Student: The target is a CSN8/PSMD8/EIF3K domain-containing protein from Amniota: MALFEQMRANMGKLLKSIDRYNPKNLATLEHYVETQAKESAHVSEAILTVLKLYQFNPAFFQTTVTAQILLKALTNLPHTDFTLCNCMINQAHQEERPIRQILYLRELLETCHFQAFW

The starting minibinder is: PSLKEQIKIYLRKIKEKIVSINRSKSKKEKRKYVKKMRKYVKQLKKIINKATSDAKLQKEIHNAIEEILKNQEDIAN

Computed backbone of the complex, before any changes:
């Protein structure tokens, strides 16, 4: 419990710093995203930071991390967060199966949600 | 809760188990969380079937969920 609280506090300091975009911190940010079960402002900021790091450093892109990011976005305020995350992912990577499948599920759930309103 | 909210609740439960799988340090522990995740998937499928009467949409959603989970299980191995 105390270790997770310390990690969250340390992540908050990193995310307020310009140093958050230093590629040396990418693995720390990826691990944080992968291990946090609850959505929070820090998790949302870490997600966007990881995606920006992938945009500026395409060789560091990880399909598995990106798929987990999209799955997290799907379960929160998914229209806003999901759309932003999707815009930050290269079109070619959106065709990769783990990513494409999550994008497809989102489309199906939006179709289902629309029908439930009627 | 509404059917939309129920869907979000079970997706969150599934996501939390996926996080538990990623945090696990042994294959035995990972398989335990996979089993728990699968129980939530069963409930989610029931909720989807209540949310729409379109059998084609139901099947497509079920299949998309299974494909996503298969990828997550493969990563855990």
């Amino acid at each position: 419990m105390a270790l997770f609280e310390q990690m969250r506090a340390n992540m908050g300091k990193l995310l307020k710093s310009i140093d958050r975009y230093n590629p040396k911190n990418l693995a720390t940010l990826e691990h944080y995203v992968e291990t946090q079960a609850k959505e929070s402002a820090h998790v949302s900021e870490a997600i966007l930071t990881v995606l920006k790091l992938y945009q500026f450093n395409p060789a560091f892109f990880q399909t598995t991390v990106t798929a987990q990011i999209l799955l997290k976005a799907l379960t929160n305020l998914p229209h806003t967060d999901f759309t932003l995350c999707n815009c930050m992912i290269n079109q070619a990577h959106q065709e990769e199966r783990p990513i494409r499948q999550i994008l497809y599920l989102r489309e199906l759930l939006e179709t289902c949600h629309f029908q439930a309103f009627w | 809760p509404s059917l939309k909210e129920q869907i979000k609740i079970y997706l969150r439960k599934i996501k939390e188990k996926i996080v538990s799988i990623n945090r696990s340090k042994s294959k035995k522990e990972k398989r335990k969380y996979v089993k728990k995740m699968r129980k939530y998937v069963k409930q989610l499928k029931k909720i989807i079937n209540k949310a729409t009467s379109d059998a084609k949409l139901q099947k497509e959603i079920h299949n998309a969920i299974e494909e996503i989970l298969k990828n997550q299980e493969d990563i855990a191995n």

Tutor: All the structures and binding effects here are computed predictions, not laboratory measurements.

Student: Is there any binding benefit from Leu11Met, Ile68Asn and Ile75Gln together?

Tutor: None; they're a large predicted liability. Binder Leu11 only grazes target Thr75 and Leu109, but Ile68 rests against target Gln101, Ile102 and Leu105, and Ile75 against Thr64. The mutant has no reliable pose. Making two hydrophobic contacts polar may be the cause, though no mutation is isolated.

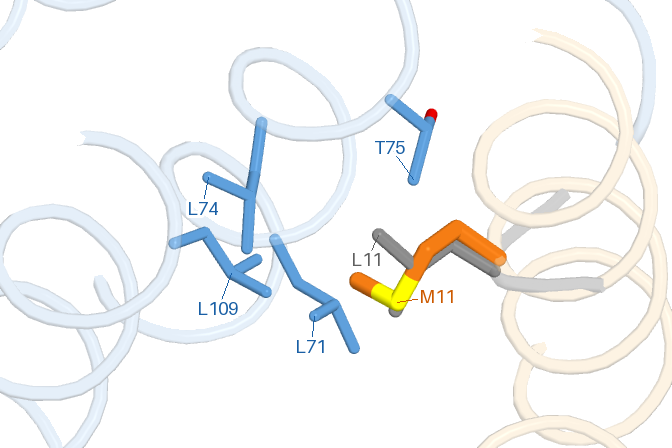
Leu11Met overlaid on the earlier pose near target Leu71, Leu74, Thr75 and Leu109, with the old side chain gray, the new orange and target residues blue. Only one of the repeated predictions is pictured each time, with dashes for its possible hydrogen bonds; some don't hold up in repeat predictions, and the text doesn't count them.

Student: Do Leu11Val, Ile48Tyr and Glu60Gln tend to improve or spoil binding?

Tutor: They spoil it badly in the prediction, again leaving the pose uncertain. Originally, binder Leu11 and Ile48 skim target Leu109, while Glu60 lies against Leu108. Tyrosine might crowd that spot, but the blame can't be divided.

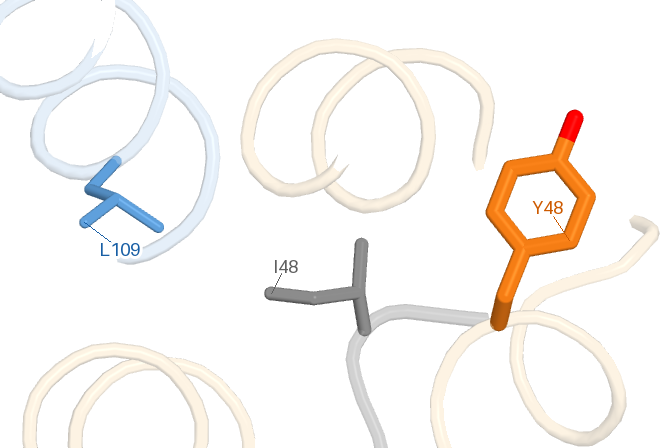
Ile48Tyr overlaid on the earlier pose near target Leu109.

Student: Rate Asn22Gln, Glu60Val and Glu67Asn: helps, hurts, or neutral?

Tutor: Hurts, as modelled. In the starting binder, Asn22 brushes target Gln68, Glu60 meets Leu108, and Glu67 hydrogen-bonds to Gln101. Without a dependable new pose, the contacts can't explain the loss.

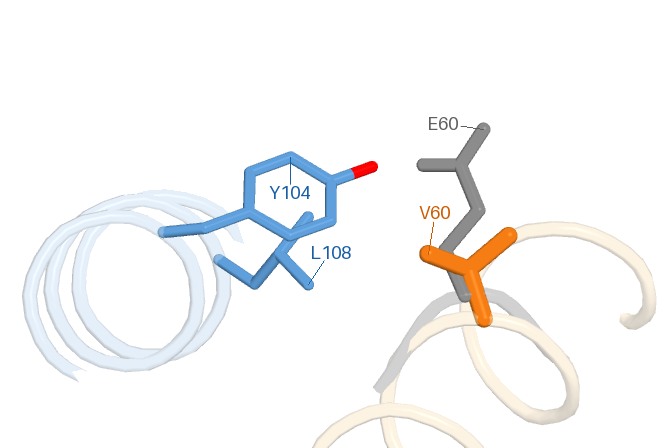
Glu60Val beside target Tyr104 and Leu108.

Student: Does Lys15His make this a weaker binder?

Tutor: No, a stronger one by prediction, and it becomes the current lead. Lys15, in the binder's first helix, forms a salt bridge with target Glu39 and touches Lys72. Histidine gives up the bridge and nestles against Leu71 and Lys72. A mostly uncharged ring may suit that leucine and positive lysine better.

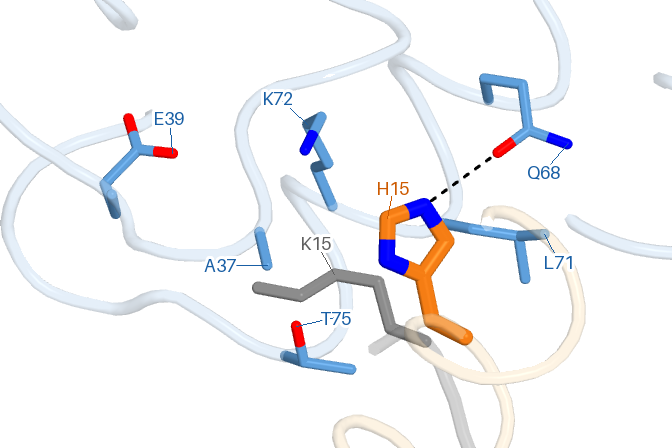
Lys15His among target Ala37, Glu39, Gln68, Leu71, Lys72 and Thr75.

Student: Is Ile65Leu a neutral change?

Tutor: No, it brings a large predicted benefit and joins the current lead. Both side chains, on the binder's third helix, contact target Leu105. Elsewhere, binder Lys8 gains a salt bridge to target Glu39 and a hydrogen bond to Leu77's backbone, although binder Glu5 also nears that negative Glu39. Leucine's different branching may let the whole binder settle better.

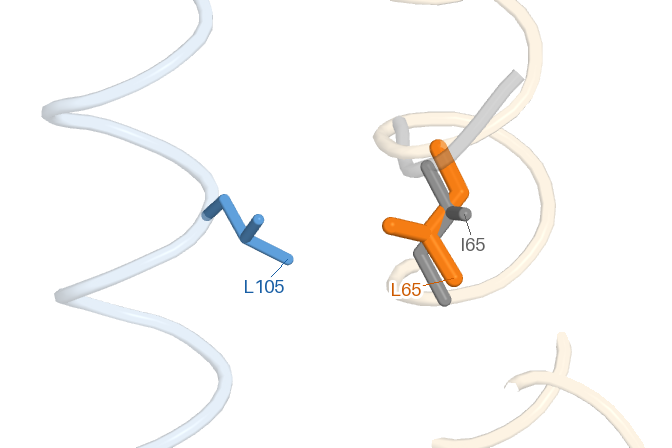
Ile65Leu beside target Leu105.

Student: Up, down, or flat: how does Lys8Tyr affect binding?

Tutor: Sharply down, in the model. Tyrosine reaches target Leu74 and His113 but loses the lysine's bonds to Glu39 and Leu77. The ring's contacts apparently can't replace them.

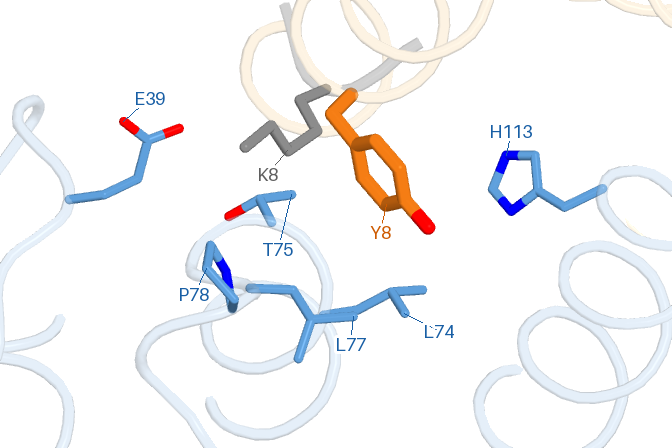
Lys8Tyr among target Glu39, Leu74, Thr75, Leu77, Pro78 and His113.

Student: Any benefit from Lys17Arg?

Tutor: No predicted benefit, no harm. Neither side chain keeps a steady hold on the target, and the charge is preserved, so the current lead stays.

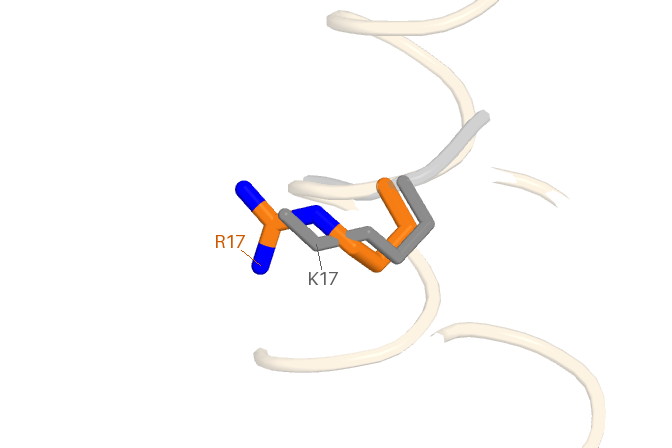
Lys17Arg, with no target residue close enough to draw.

Student: Does Val19Lys improve or spoil binding?

Tutor: It's predicted to spoil it severely. Valine leans on target Glu34. Lysine keeps that contact and adds a hydrogen bond to its backbone, but brings a positive charge near target Lys72. Binder Lys8 also loses its bonds, so repulsion may be displacing the helix.

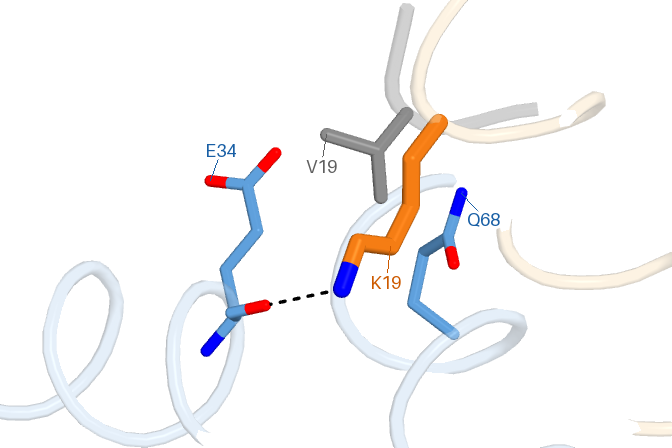
Val19Lys beside target Glu34 and Gln68.

Student: How would you rate Ile7Pro?

Tutor: It hurts predicted binding. The contact moves from target Trp118 to Phe114, and binder His15 loses touch with target Gln68. Proline lacks the backbone hydrogen that helices use, so it may distort the first helix.

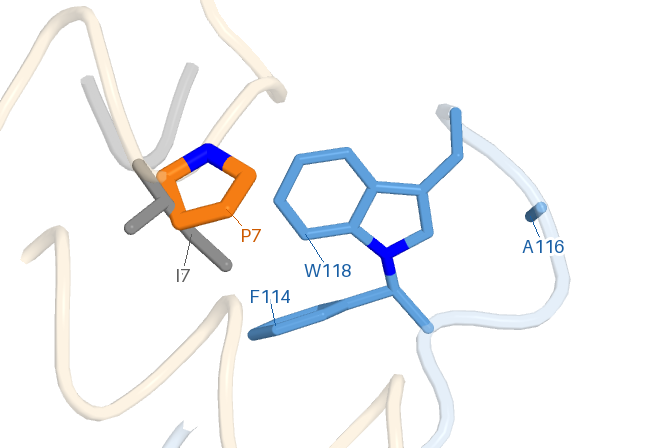
Ile7Pro near target Phe114, Ala116 and Trp118.

Student: Do His15Tyr, Glu67Asn and Asn71Asp weaken binding?

Tutor: No, the model has it stronger, and this candidate becomes the current lead. Tyr15 keeps histidine's contacts with target Gln68, Leu71 and Lys72, minus a hydrogen bond to Gln68's backbone. Binder position 67 loses its backbone hydrogen bond to target Gln101. Asp71, replacing an asparagine that hardly reaches the target, hydrogen-bonds to Gln101 and forms a salt bridge with Arg97. That charge pairing is a plausible gain, but the three share the credit.

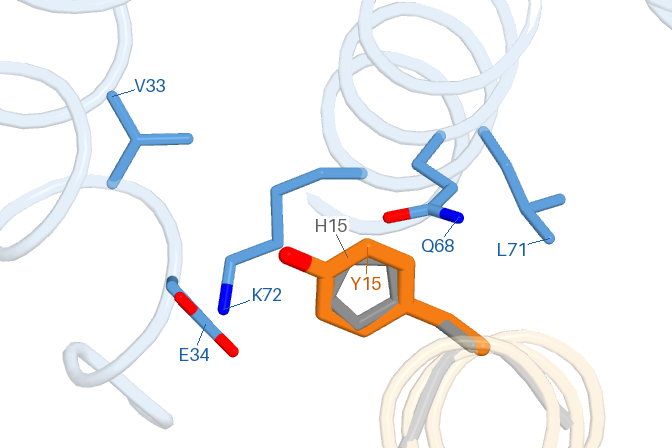
His15Tyr among target Val33, Glu34, Gln68, Leu71 and Lys72.

Student: Is Ala64Phe neutral?

Tutor: No, it's computed to be highly detrimental. The binder's alanine sits against target Tyr104, and with phenylalanine no trustworthy pose emerges. There is probably no room for a ring.

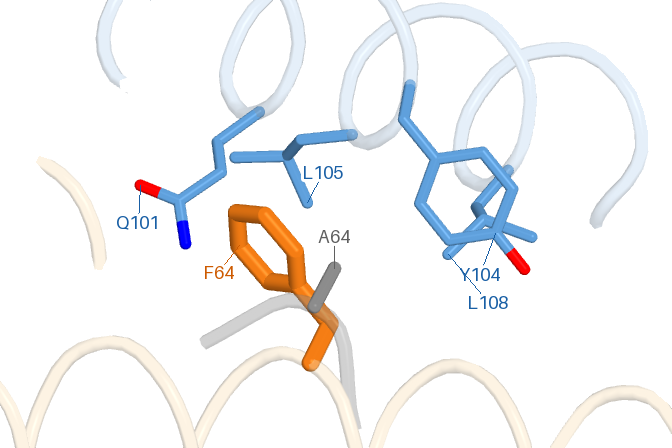
Ala64Phe near target Gln101, Tyr104, Leu105 and Leu108.

Student: Up, down, or flat for Lys4Glu?

Tutor: Flat, by prediction. Lysine touches target His113, while glutamate finds no lasting partner, so that contact seems dispensable. The current lead keeps lysine.

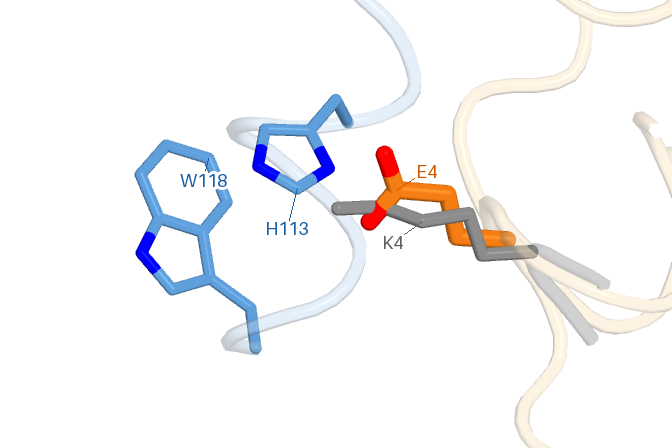
Lys4Glu near target His113 and Trp118.

Student: Does Lys8Gly bring any benefit?

Tutor: None; it's a predicted liability. Glycine merely brushes target Thr75. Like tyrosine, it forfeits the bonds to Glu39 and Leu77, which suggests that lysine's reach and charge matter here.

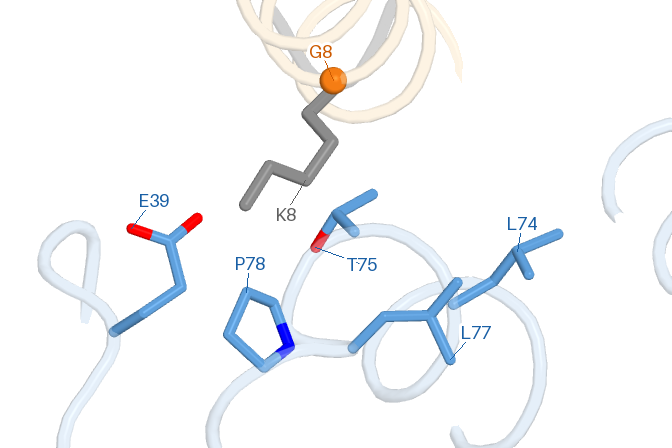
Lys8Gly among target Glu39, Leu74, Thr75, Leu77 and Pro78.

Student: Does Arg12Leu tend to improve or spoil binding?

Tutor: Neither, it seems from the model, so arginine stays. It forms a salt bridge with target Glu39 and hydrogen-bonds to the backbones of Ala37 and Thr75. Leucine simply lies against Ala37, Lys72 and Thr75. Nonpolar contact may compensate, and binder Lys8 can still serve Glu39.

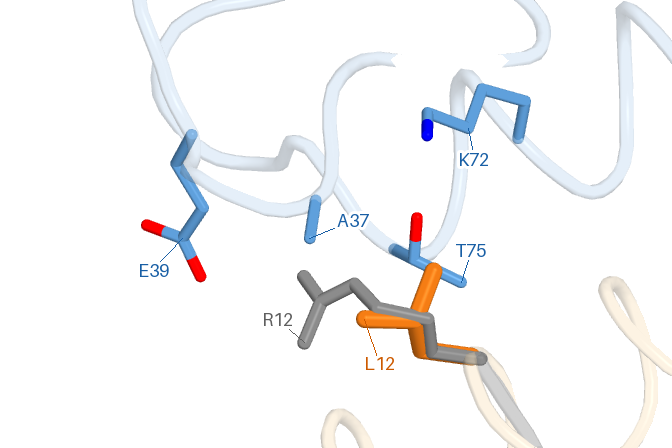
Arg12Leu among target Ala37, Glu39, Lys72 and Thr75.

Student: Does Ile61Leu help, hurt, or neither?

Tutor: It's predicted to be neutral and isn't kept. Leucine retains the contact with target Leu108 and adds Leu109, while binder Thr52 loses a hydrogen bond to target Gln115. This hydrophobic patch seems to accept either isomer.

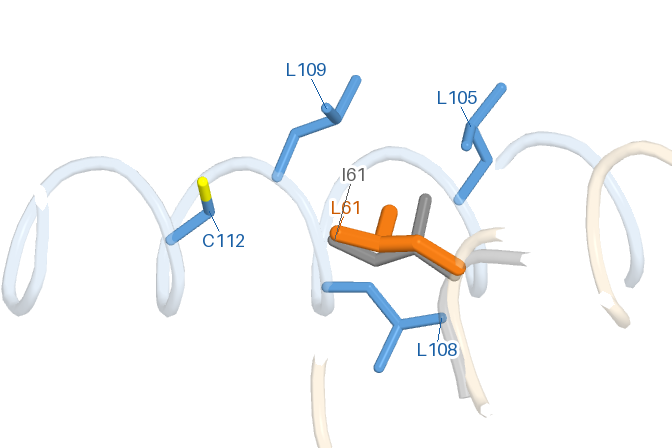
Ile61Leu near target Leu105, Leu108, Leu109 and Cys112.

Student: Do Arg23Ile, Leu57Ile and Ile61Val make a weaker binder?

Tutor: Yes, much weaker, as computed. Binder position 23 trades its salt bridge with target Glu34 for contact with Thr35. Position 57 keeps target Leu108 but loses Thr111 and Cys112, while Val61 touches Leu105 as well as Leu108. Binder Lys8's salt bridge also goes. Several anchors seem to loosen, and no single mutation can be blamed.

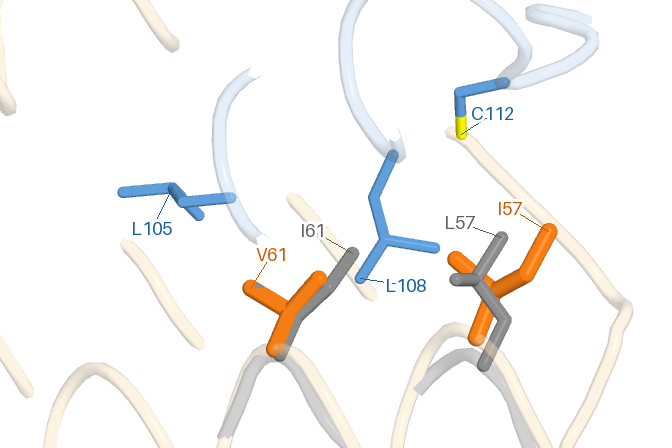
Leu57Ile and Ile61Val near target Leu105, Leu108 and Cys112, with the old binder overlaid on the new pose.

Student: Is Val19Ile neutral for binding?

Tutor: Yes, neutral in the prediction, so valine remains. Isoleucine keeps the contact with target Glu34 and also reaches Gln68. Extra bulk appears tolerable here, which fits charge being lysine's problem.

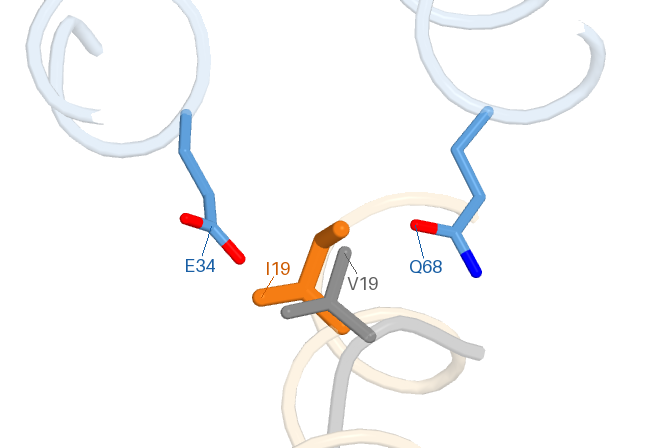
Val19Ile beside target Glu34 and Gln68.

Student: Is Ile68Ala up, down, or flat?

Tutor: Far down, in modelled binding. The binder's isoleucine presses against target Gln101, which alanine scarcely reaches. A sizeable hydrophobic side chain probably fills this space, consistent with the poor showing of the candidate containing Ile68Asn.

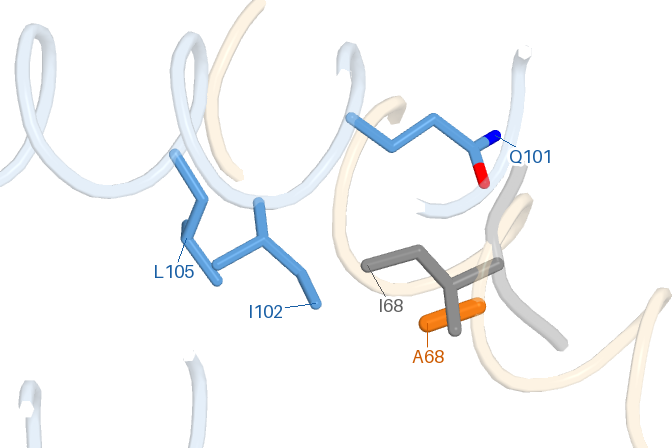
Ile68Ala near target Gln101, Ile102 and Leu105.

Student: Any binding benefit from Arg12Lys?

Tutor: No benefit and no harm are predicted, so arginine stays. Lysine keeps the salt bridge with target Glu39 and the contact with Thr75 but drops the backbone hydrogen bonds. As with leucine, those bonds look optional.

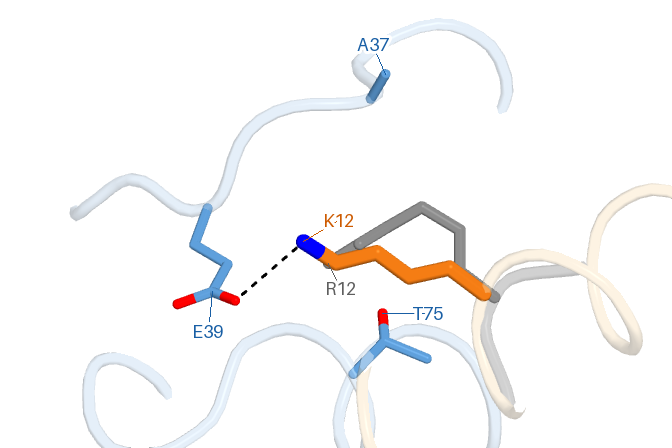
Arg12Lys near target Ala37, Glu39 and Thr75.

Student: Which design comes out best?

Tutor: The one carrying Lys15Tyr, Ile65Leu, Glu67Asn and Asn71Asp. It has a confidently modelled interface and is predicted to bind far better than the start: PSLKEQIKIYLRKIYEKIVSINRSKSKKEKRKYVKKMRKYVKQLKKIINKATSDAKLQKEIHNALENILKDQEDIAN

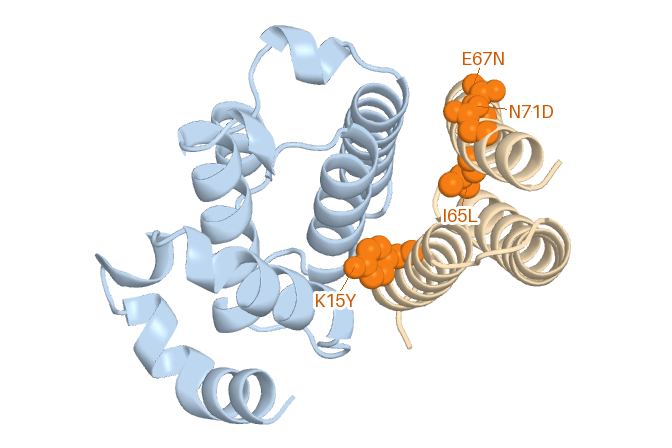
The final complex, with the target pale blue, the binder pale orange and side chains that differ from the start as orange spheres.

Student: What does this target want from a binder?

Tutor: On the binder's first helix, the predictions favor lysine at 8 for target Glu39 and the Leu77 backbone, a ring at 15 against Leu71 and Lys72, and valine or isoleucine at 19 beside Glu34. Binder positions 4, 12 and 17 tolerate the changes tried.

On the third helix, they favor leucine at 65 against target Leu105, isoleucine at 68 against Gln101, a small residue at 64 by Tyr104, and isoleucine or leucine at 61 against Leu108. Binder Leu57 against target Leu108, Thr111 and Cys112 also looks useful, as do the salt bridges from binder Arg23 to target Glu34 and binder Asp71 to target Arg97, but these are only tested in combinations.

The predictions argue against losing the binder's Lys8, putting proline at 7 or a positive charge at 19, adding a bulky ring at 64, and shrinking Ile68.